# Designing a nanobody against an Allomuricauda monooxygenase family protein

The target is an antibiotic biosynthesis monooxygenase family protein from an unclassified Allomuricauda.

Target sequence: MYVVIYKFEVTQGQEPQFKKAWAKLTKAFMEHASSLGSRLHTDKNGDFIAYAQWPDEETFVQSKSRLPKYAMELGPQMEALCISISIIHRLNVTMDFLKRG

Starting nanobody, numbered sequentially rather than by an antibody scheme: DVQLVESGGGLVQAGGSLRLSCAASGFRFSEYSAYWGRQAPGKGREWVSGIWNPDGYTAYASSVKGRFTISRDNAKNTLYLQMNNLKPEDTALYYCVKGERRISENGTIEEIINYWGQGTQVTVSS

Computed backbone of the complex, before any changes:
Amino acid sequence: MYVVIYKFEVTQGQEPQFKKAWAKLTKAFMEHASSLGSRLHTDKNGDFIAYAQWPDEETFVQSKSRLPKYAMELGPQMEALCISISIIHRLNVTMDFLKRG
Amino acid sequence: DVQLVESGGGLVQAGGSLRLSCAASGFRFSEYSAYWGRQAPGKGREWVSGIWNPDGYTAYASSVKGRFTISRDNAKNTLYLQMNNLKPEDTALYYCVKGERRISENGTIEEIINYWGQGTQVTVSS
């Protein structure tokens, strides 16, 4: 199981729209690209941090190419709300003690 | 020293046309991806259209596809947005954006950094 940690610096005042855009893109990845889900957080500086879970690295690498035509603008729409976006960690899960929902 | 200066906005009646320009300094549009964004009063910022390097691939938001055309003139270091069949819903402050991207070894986007112009106002009367 492969995990990507994102940091988003969102343009001041665009946070509500960013959360909506992030949710739309995340749902598209779950529905069409085999994403195992994601969680969005805020940190102490007001930046957004996402935990994104994938079956493996190859599925993550191919994820954008698997999106349907209607979803192709979802990435650009989310990106336009940010000053910057970065991957801060790429992780392999070695032990999993999360409770099943 | 990155600078983006937009121009060409104004007041136009519905159905009309405008051409926006973005003059850049401190970088070359031939070397970087760029896009137009807009923000209507009381609304969130919206991506409108982008042009990606090196191939010059263009893309459009569904709300403007078929009406707007992005282009660039590398000799003048200028980005353009031709806007046809304008609607009142297109009323917004339009921004030119330099989109800096770093690609990882596996072809995924590692980092995005955006640099913004001050914008040019477009007002479409009904």
């Amino acid at each position: 199981m492969y995990v990507v940690i994102y940091k988003f610096e969102v343009t001041q005042g665009q946070e509500p729209q960013f959360k909506k855009a992030w949710a739309k893109l995340t749902k598209a990845f779950m529905e069409h690209a085999s994403s195992l889900g994601s969680r969005l957080h805020t940190d102490k500086n007001g930046d957004f941090i996402a935990y994104a879970q994938w079956p493996d690295e190859e599925t993550f690498v191919q994820s954008k190419s698997r999106l349907p035509k209607y979803a192709m603008e979802l990435g650009p729409q989310m990106e336009a709300l940010c000053i910057s976006i970065s991957i801060i960690h790429r992780l392999n899960v070695t032990m999993d003690f999360l409770k099943r929902g | 020293d990155v600078q983006l200066v937009e121009s060409g906005g104004g007041l136009v009646q519905a159905g009309g046309s405008l051409r926006l320009s973005c003059a850049a300094s401190g970088f070359r549009f031939s070397e970087y991806s760029a896009y137009w964004g807009r923000q209507a009063p009381g609304k969130g910022r919206e991506w409108v259209s982008g042009i990606w390097n090196p191939d010059g691939y263009t893309a459009y938001a569904s709300s403007v596809k078929g009406r707007f055309t992005i282009s660039r003139d590398n000799a003048k270091n200028t980005l353009y947005l031709q806007m046809n069949n304008l609607k009142p819903e297109d009323t917004a402050l339009y921004y030119c954006v330099k989109g800096e991207r770093r690609i990882s070894e596996n072809g995924t986007i590692e980092e995005i950094i955006n640099y913004w112009g001050q914008g040019t106002q477009v007002t479409v009367s009904s």

All structures and binding effects described here come from computation, not measurement.

## CDR3 along the target's strand

Trial 1 makes four substitutions in the binder's CDR3 loop: threonine 108 to glutamine, isoleucine 109 to glutamine, glutamate 111 to lysine and asparagine 114 to phenylalanine. Thr108 rests on target Phe60 and Val61, Ile109 grazes target Ile87, and Glu111 lies against target Ser86. Asn114 hydrogen-bonds to the target backbone at Glu79, Cys82 and Ile83.

The variant is predicted to show stronger binding than the starting design and becomes the parent sequence. Phe114 keeps the backbone bond to target Ile83 and settles against Glu79, Cys82 and Ile85. Gln108 and Gln109 hydrogen-bond to target Arg90 and Ile88 respectively, while Lys111 spans target Ser84 and Ser86. Burying the aromatic ring plausibly helps, though no substitution can be credited alone.

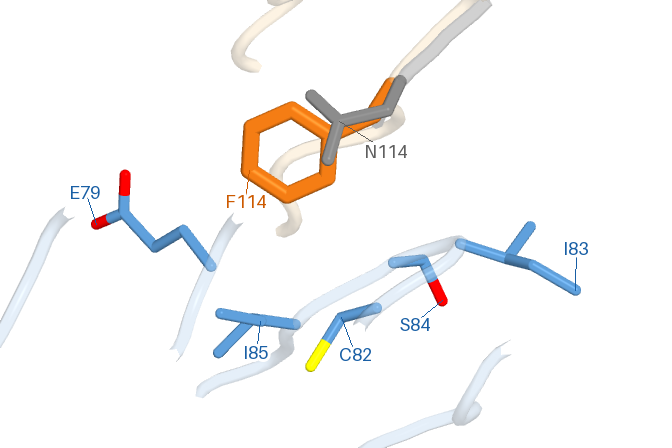
Asparagine 114 to phenylalanine, with the old side chain gray, the new one orange, and target Glu79, Cys82 and Ile85 blue. These views use one predicted model apiece and draw its polar contacts as dashes; some don't hold up in repeat predictions, and the text doesn't count them.

Trial 2 changes glutamine 108 to tryptophan and lysine 111 to glutamate. Gln108 bonds through its backbone to target Arg90, and Lys111 touches target Ser84 and Ser86. Under these substitutions, the interface is expected to become much weaker. Trp108 only brushes the target, and Glu111 loses target Ser84. Either the bulky ring or the reversed charge could be responsible.

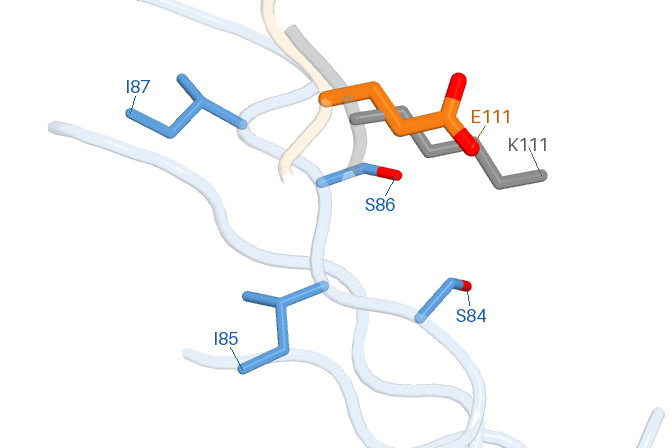
Lysine 111 to glutamate, beside target Ser84 and Ser86.

Trial 3 changes glycine 107 to aspartate and phenylalanine 114 to methionine. Gly107 grazes target Arg90, while Phe114 covers target Glu79, Cys82 and Ile85. In the model, this variant seems to bind far less strongly than the parent sequence. The binder shifts, Asp107 finds no lasting partner, and Met114 retains only target Glu79. A flexible chain may replace the flat ring poorly, although losing glycine could also strain the loop.

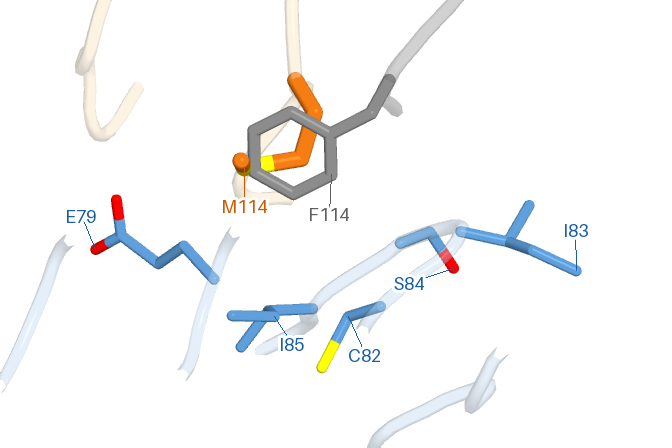
Phenylalanine 114 to methionine, with target Glu79, Cys82 and Ile85.

Trial 4 changes glycine 107 to leucine, near target Arg90, and isoleucine 112 to glycine, where the backbone pairs with target Ile85. If both were made, predicted binding would be severely compromised. No reliable binding geometry emerges. Glycine may leave position 112 too floppy for strand pairing, or leucine may distort the loop.

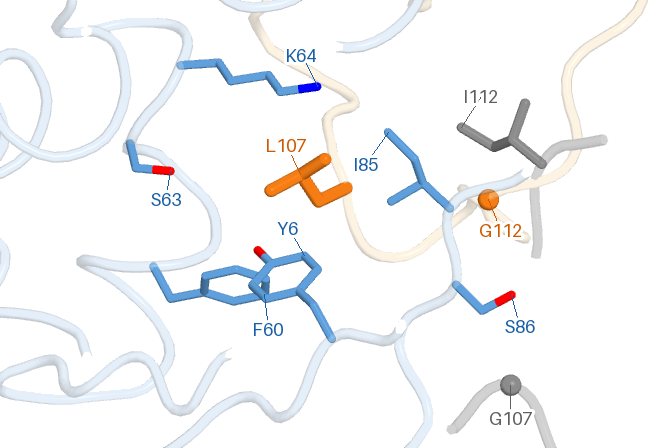
Isoleucine 112 to glycine and glycine 107 to leucine, with target Phe60, Ile85 and Ser86.

Trial 5 combines glycine 107 to aspartate with glutamate 110 to threonine. Glu110 pairs backbones with target Ile87 and forms a salt bridge with target Arg90, which Gly107 skims. Together, the substitutions appear to disfavor binding in the model. The binder shifts and the salt bridge disappears, although Thr110 keeps the pairing and Asp107's backbone bonds to target Arg90. An acid at 107 apparently cannot stand in for one at 110.

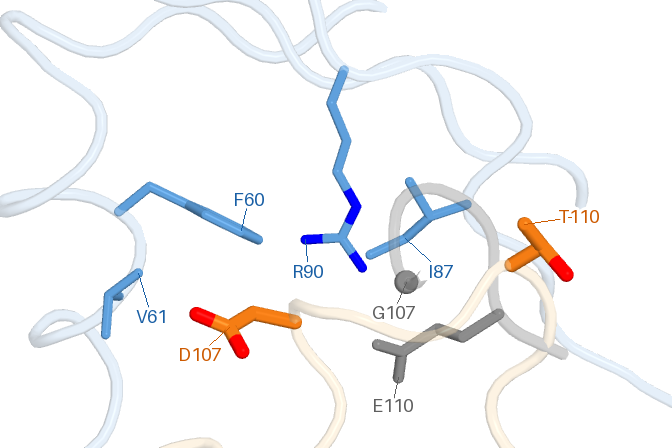
Glutamate 110 to threonine and glycine 107 to aspartate, with target Ile87 and Arg90.

Trial 6 changes glutamate 110 to tyrosine and lysine 111 to leucine, replacing the partners of target Arg90 and of target Ser84 and Ser86. The variant is predicted to show far weaker binding than the parent sequence. It cannot be placed on the target with confidence, so the missing charges are only a plausible cause.

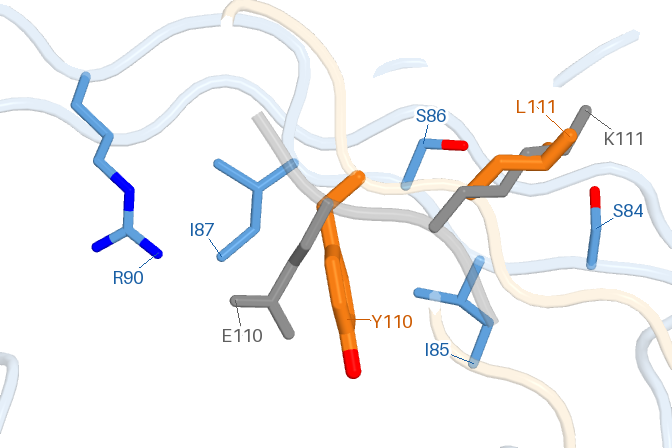
Glutamate 110 to tyrosine and lysine 111 to leucine, overlaid on the parent's pose beside target Ser86, Ile87 and Arg90.

Trial 7 changes isoleucine 113 to proline and phenylalanine 114 to arginine. Ile113 lightly touches target Ile83 and Ser84, and Phe114 pairs backbones with that same Ile83. The computed interface becomes much weaker. In a shifted complex, Arg114 bonds to the target backbone at Glu79 and Cys82 but loses Ile83 and Ile85. Proline suits strands poorly, and arginine is probably too polar to lie against target Ile85.

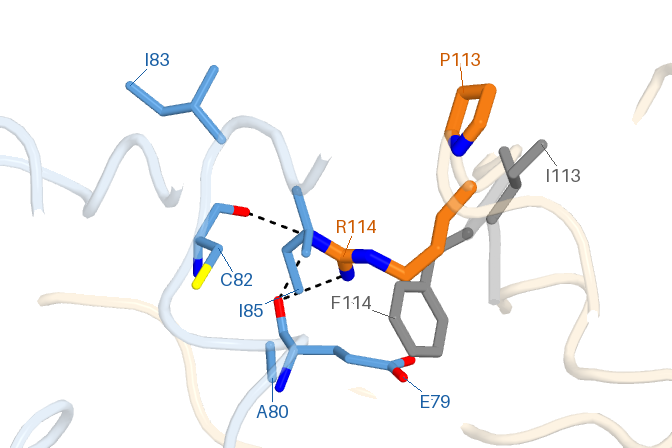
Phenylalanine 114 to arginine and isoleucine 113 to proline near target Glu79 and Cys82, with the old binder overlaid on the new pose.

## Around target Ser84, Ile85 and Ser86

Trial 8 changes lysine 111 to arginine and isoleucine 112 to leucine. Lys111 lies across target Ser84 and Ser86, and Ile112 pairs backbones with target Ile85. This variant seems to bind more strongly in the model and becomes the parent sequence.

Arg111 still covers both serines, and adds a salt bridge to target Glu9 and a hydrogen bond to target Ser84. Leu112 keeps the backbone pairing. Arginine's long reach and broad charged tip offer the likeliest explanation, though leucine may contribute.

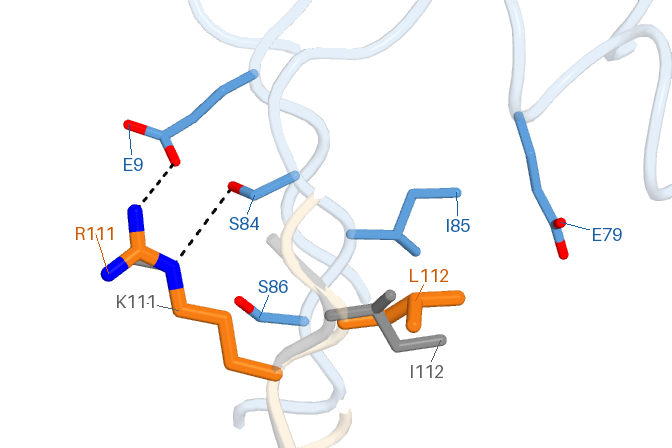
Lysine 111 to arginine and isoleucine 112 to leucine, with target Glu9, Ser84 and Ile85.

Trial 9 changes arginine 111 to tyrosine and leucine 112 to phenylalanine, the partners of target Glu9 and Ile85. With both in place, predicted binding would suffer greatly. Phe112 keeps its backbone bond and leans on target Ile85 and Ile87, but Tyr111 holds only target Ser86. Framework hydrogen bonds to target Glu73 and Gln77 also vanish. The added packing probably cannot repay the lost salt bridge.

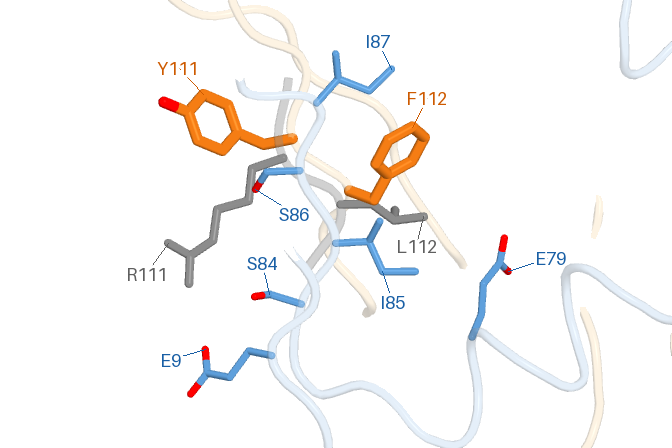
Leucine 112 to phenylalanine and arginine 111 to tyrosine, with target Glu9, Ile85 and Ile87.

Trial 10 changes tyrosine 35 to valine, glutamine 109 to histidine, arginine 111 to phenylalanine and isoleucine 113 to tyrosine. Tyr35 and Ile113 only skim the target, Gln109 rests on target Ile88, and Arg111 pairs with target Glu9. As a group, these are predicted to disfavor binding heavily. There is no dependable complex to inspect, but phenylalanine cannot form a salt bridge, which makes position 111 a suspect.

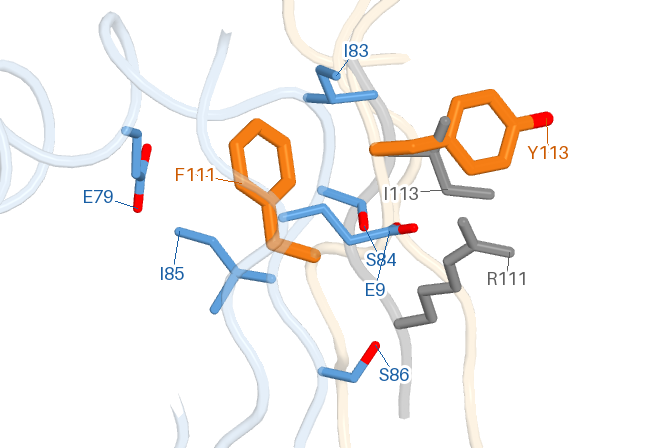
Arginine 111 to phenylalanine and isoleucine 113 to tyrosine, overlaid on the parent's pose beside target Glu9, Ile83 and Ser84.

## The wider CDR3 loop and target Glu79

Trial 11 changes glycine 99 to valine and glutamate 105 to proline. Neither original residue has a steady contact with the target. The variant is expected to show stronger binding and is carried forward as the parent sequence.

The new residues also stay clear of the target, so direct contacts do not explain the gain. Elsewhere, Tyr35 bonds to target Glu79, Gln109 regains its bond to target Ile88, and Phe114 meets target Cys82. Valine and proline both restrict backbone motion and may hold the loop nearer its bound shape.

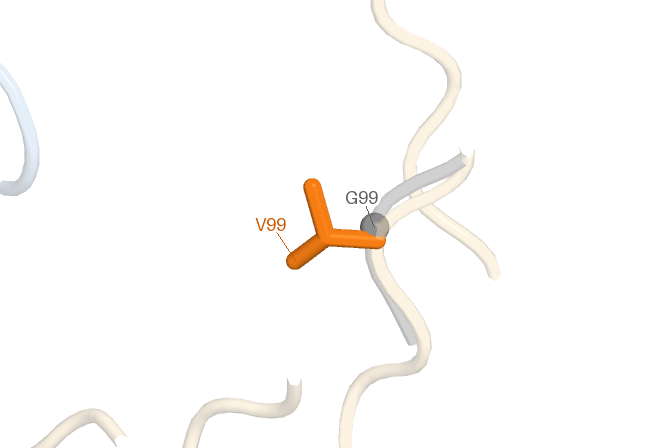
Glycine 99 to valine, with no target residue near enough to draw.

Trial 12 changes tyrosine 35 to valine, arginine 111 to leucine, isoleucine 113 to threonine and phenylalanine 114 to tyrosine. Tyr35 and Phe114 both contact target Glu79, Arg111 reaches target Glu9, and Ile113 grazes target Ile83 and Ser84. Under these substitutions, the modelled interface becomes weaker. Val35 loses contact and Thr113 stays peripheral, while Tyr114 remains well packed and bonds to target Glu79. Leu111 gives up the salt bridge, which is the likeliest cost.

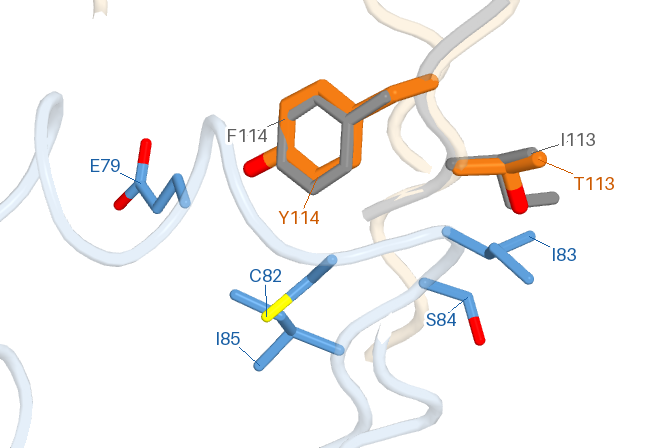
Phenylalanine 114 to tyrosine and isoleucine 113 to threonine, with target Glu79, Ile83 and Ile85.

## From target Ile83 to Arg90

Trial 13 changes glutamine 109 to histidine and isoleucine 113 to threonine. Gln109 touches target Ile88 and bonds to its backbone, while Ile113 brushes target Ile83 and Ser84. The variant seems, by prediction, to bind about as strongly as the parent sequence, which is retained. His109 keeps the packing without the hydrogen bond, and Thr113 stays marginal. That bond probably adds little.

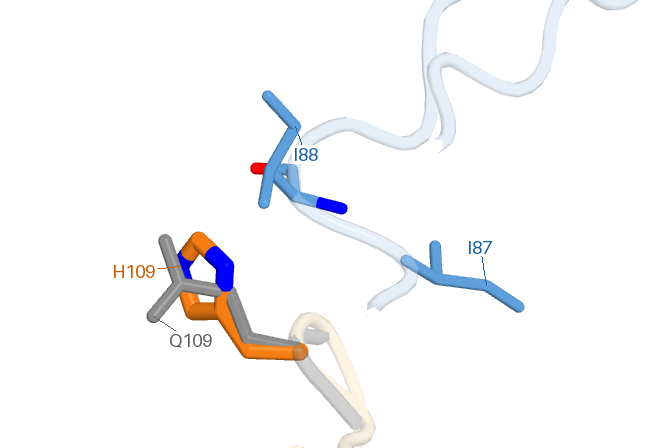
Glutamine 109 to histidine, beside target Ile87 and Ile88.

Trial 14 changes arginine 111 to glycine, opposite target Glu9, Ser84 and Ser86, and isoleucine 113 to histidine, near target Ile83 and Ser84. If these were made, binding would be expected to decline. His113 now rests on target Ser84, but Gly111 hardly contacts the strand. Once more, the missing salt bridge is a likely cause.

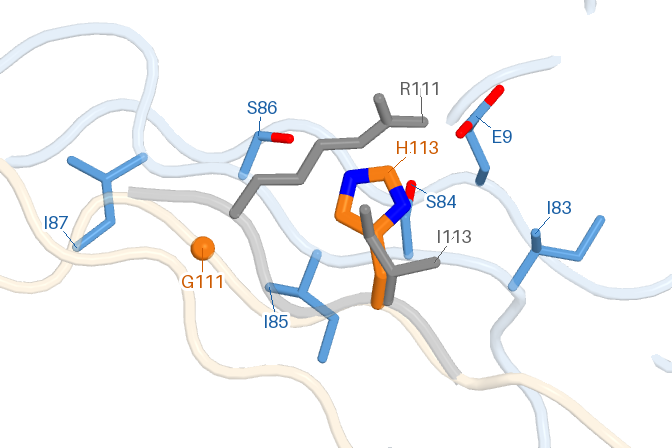
Arginine 111 to glycine and isoleucine 113 to histidine, with target Glu9, Ser84 and Ser86.

Trial 15 changes glycine 107 to tryptophan, glutamate 110 to tryptophan, leucine 112 to isoleucine and phenylalanine 114 to lysine. Gly107 sits near target Arg90, and the others pair backbones with target Ile87, Ile85 and Ile83 respectively. Taken together, the substitutions are computed to disfavor binding sharply.

The pairing slips by two residues, so that Trp110 meets target Ile85 and Ile112 meets target Ile83, while Lys114 moves to target Thr11 and Ala80. Backbone bonds can form in either alignment, which suggests that side chains such as Glu110 and Phe114 select between them.

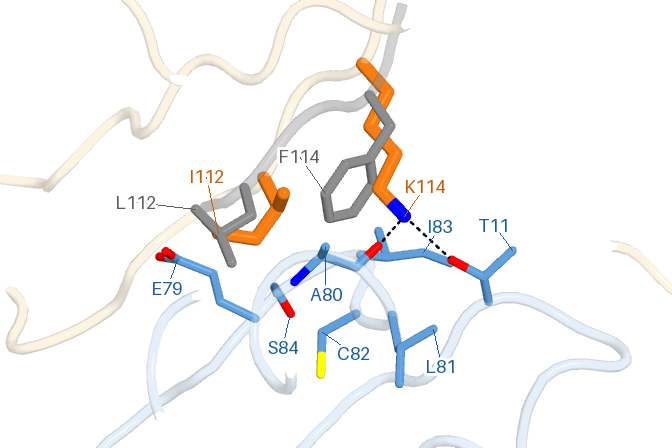
Phenylalanine 114 to lysine and leucine 112 to isoleucine near target Thr11, Ala80 and Ile83, with the old binder overlaid on the new pose.

Trial 16 changes glutamate 31 to aspartate and glutamine 109 to histidine. Glu31 has no stable target partner, and Gln109 contacts target Ile88. Predicted binding is on par with the parent sequence, which stays. Asp31 remains uninvolved and His109 again keeps only the packing, further evidence that the hydrogen bond is dispensable.

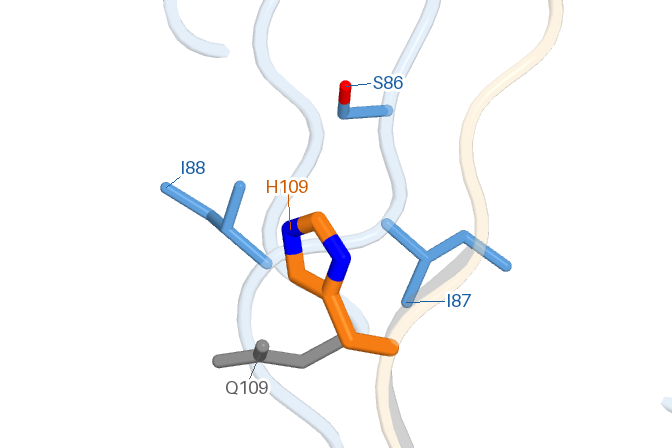
Glutamine 109 to histidine, with target Ser86, Ile87 and Ile88.

Trial 17 changes glutamine 109 to methionine and glutamate 110 to tyrosine, whose original side chains meet target Ile88 and Arg90. The interface is predicted to become far weaker. Met109 still touches target Ile88 and Tyr110 still pairs with target Ile87, but the salt bridge is gone, as are the hydrogen bonds from positions 35 and 109. Since 109 tolerates histidine, losing the acid at 110 is the more probable cause.

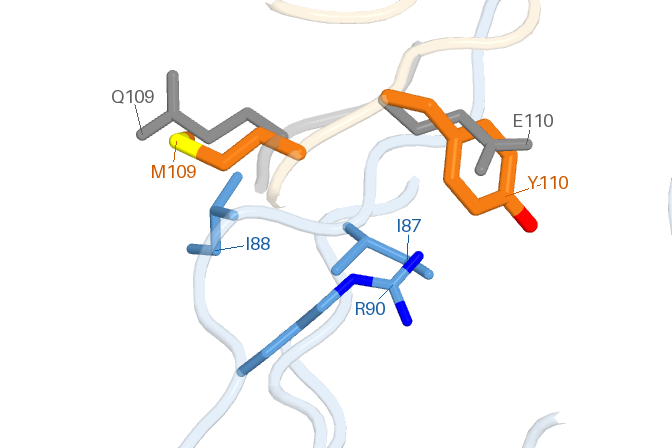
Glutamate 110 to tyrosine and glutamine 109 to methionine, with target Ile87, Ile88 and Arg90.

Trial 18 changes tyrosine 35 to glycine and leucine 112 to phenylalanine. Tyr35 bonds to target Glu79, and Leu112 pairs backbones with target Ile85. In the model, the variant seems to bind about as strongly as the parent sequence, and it is not adopted. Gly35 loses contact, while Phe112 preserves the pairing. Unless their effects cancel, both are tolerated, which points to position 111 as the trouble in trial 9.

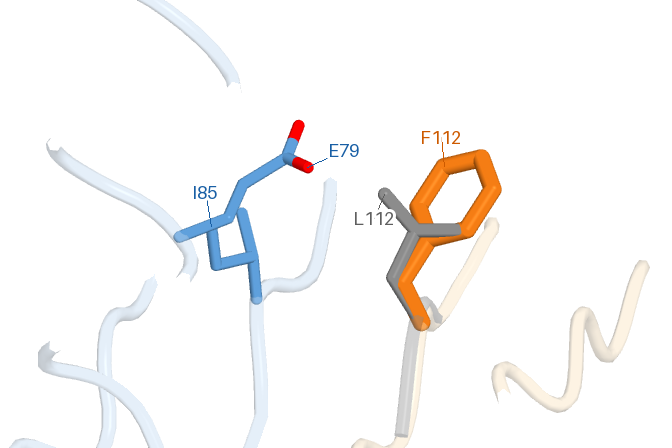
Leucine 112 to phenylalanine, with target Glu79 and Ile85.

## The whole interface

The best design comes from trial 11 and is predicted to bind far better than the start, with a confidently modelled interface. Its substitutions leave it with Val99, Pro105, Gln108, Gln109, Arg111, Leu112 and Phe114.

Final sequence: DVQLVESGGGLVQAGGSLRLSCAASGFRFSEYSAYWGRQAPGKGREWVSGIWNPDGYTAYASSVKGRFTISRDNAKNTLYLQMNNLKPEDTALYYCVKVERRISPNGQQERLIFYWGQGTQVTVSS

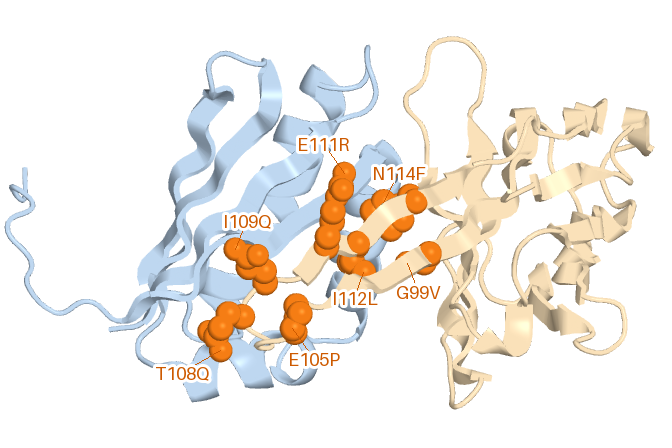
The final complex, with the target pale blue, the binder pale orange and side chains that differ from the start as orange spheres.

The predictions favor a CDR3 that runs alongside the target's strand, with binder positions 110, 112 and 114 pairing backbones with target Ile87, Ile85 and Ile83. They favor glutamate at 110 for target Arg90, arginine at 111 for target Glu9, a sizeable hydrophobic residue at 112, and phenylalanine at 114 against target Glu79, Cys82 and Ile85. Val99 and Pro105 help as a pair, perhaps by stiffening the loop. The binder's framework residues Arg45, Trp47, Ser62 and Trp116 contact target Gln14 and the helix from Glu73 to Ala80, though alternatives there are untested.

Binder positions 35, 109 and 113 look more forgiving. Because the substitutions come in groups, individual preferences remain inferences. The predictions argue most consistently against removing either charge at 110 and 111, and more tentatively against replacing Gly107 or placing glycine at 112, proline at 113, or a flexible or charged side chain at 114.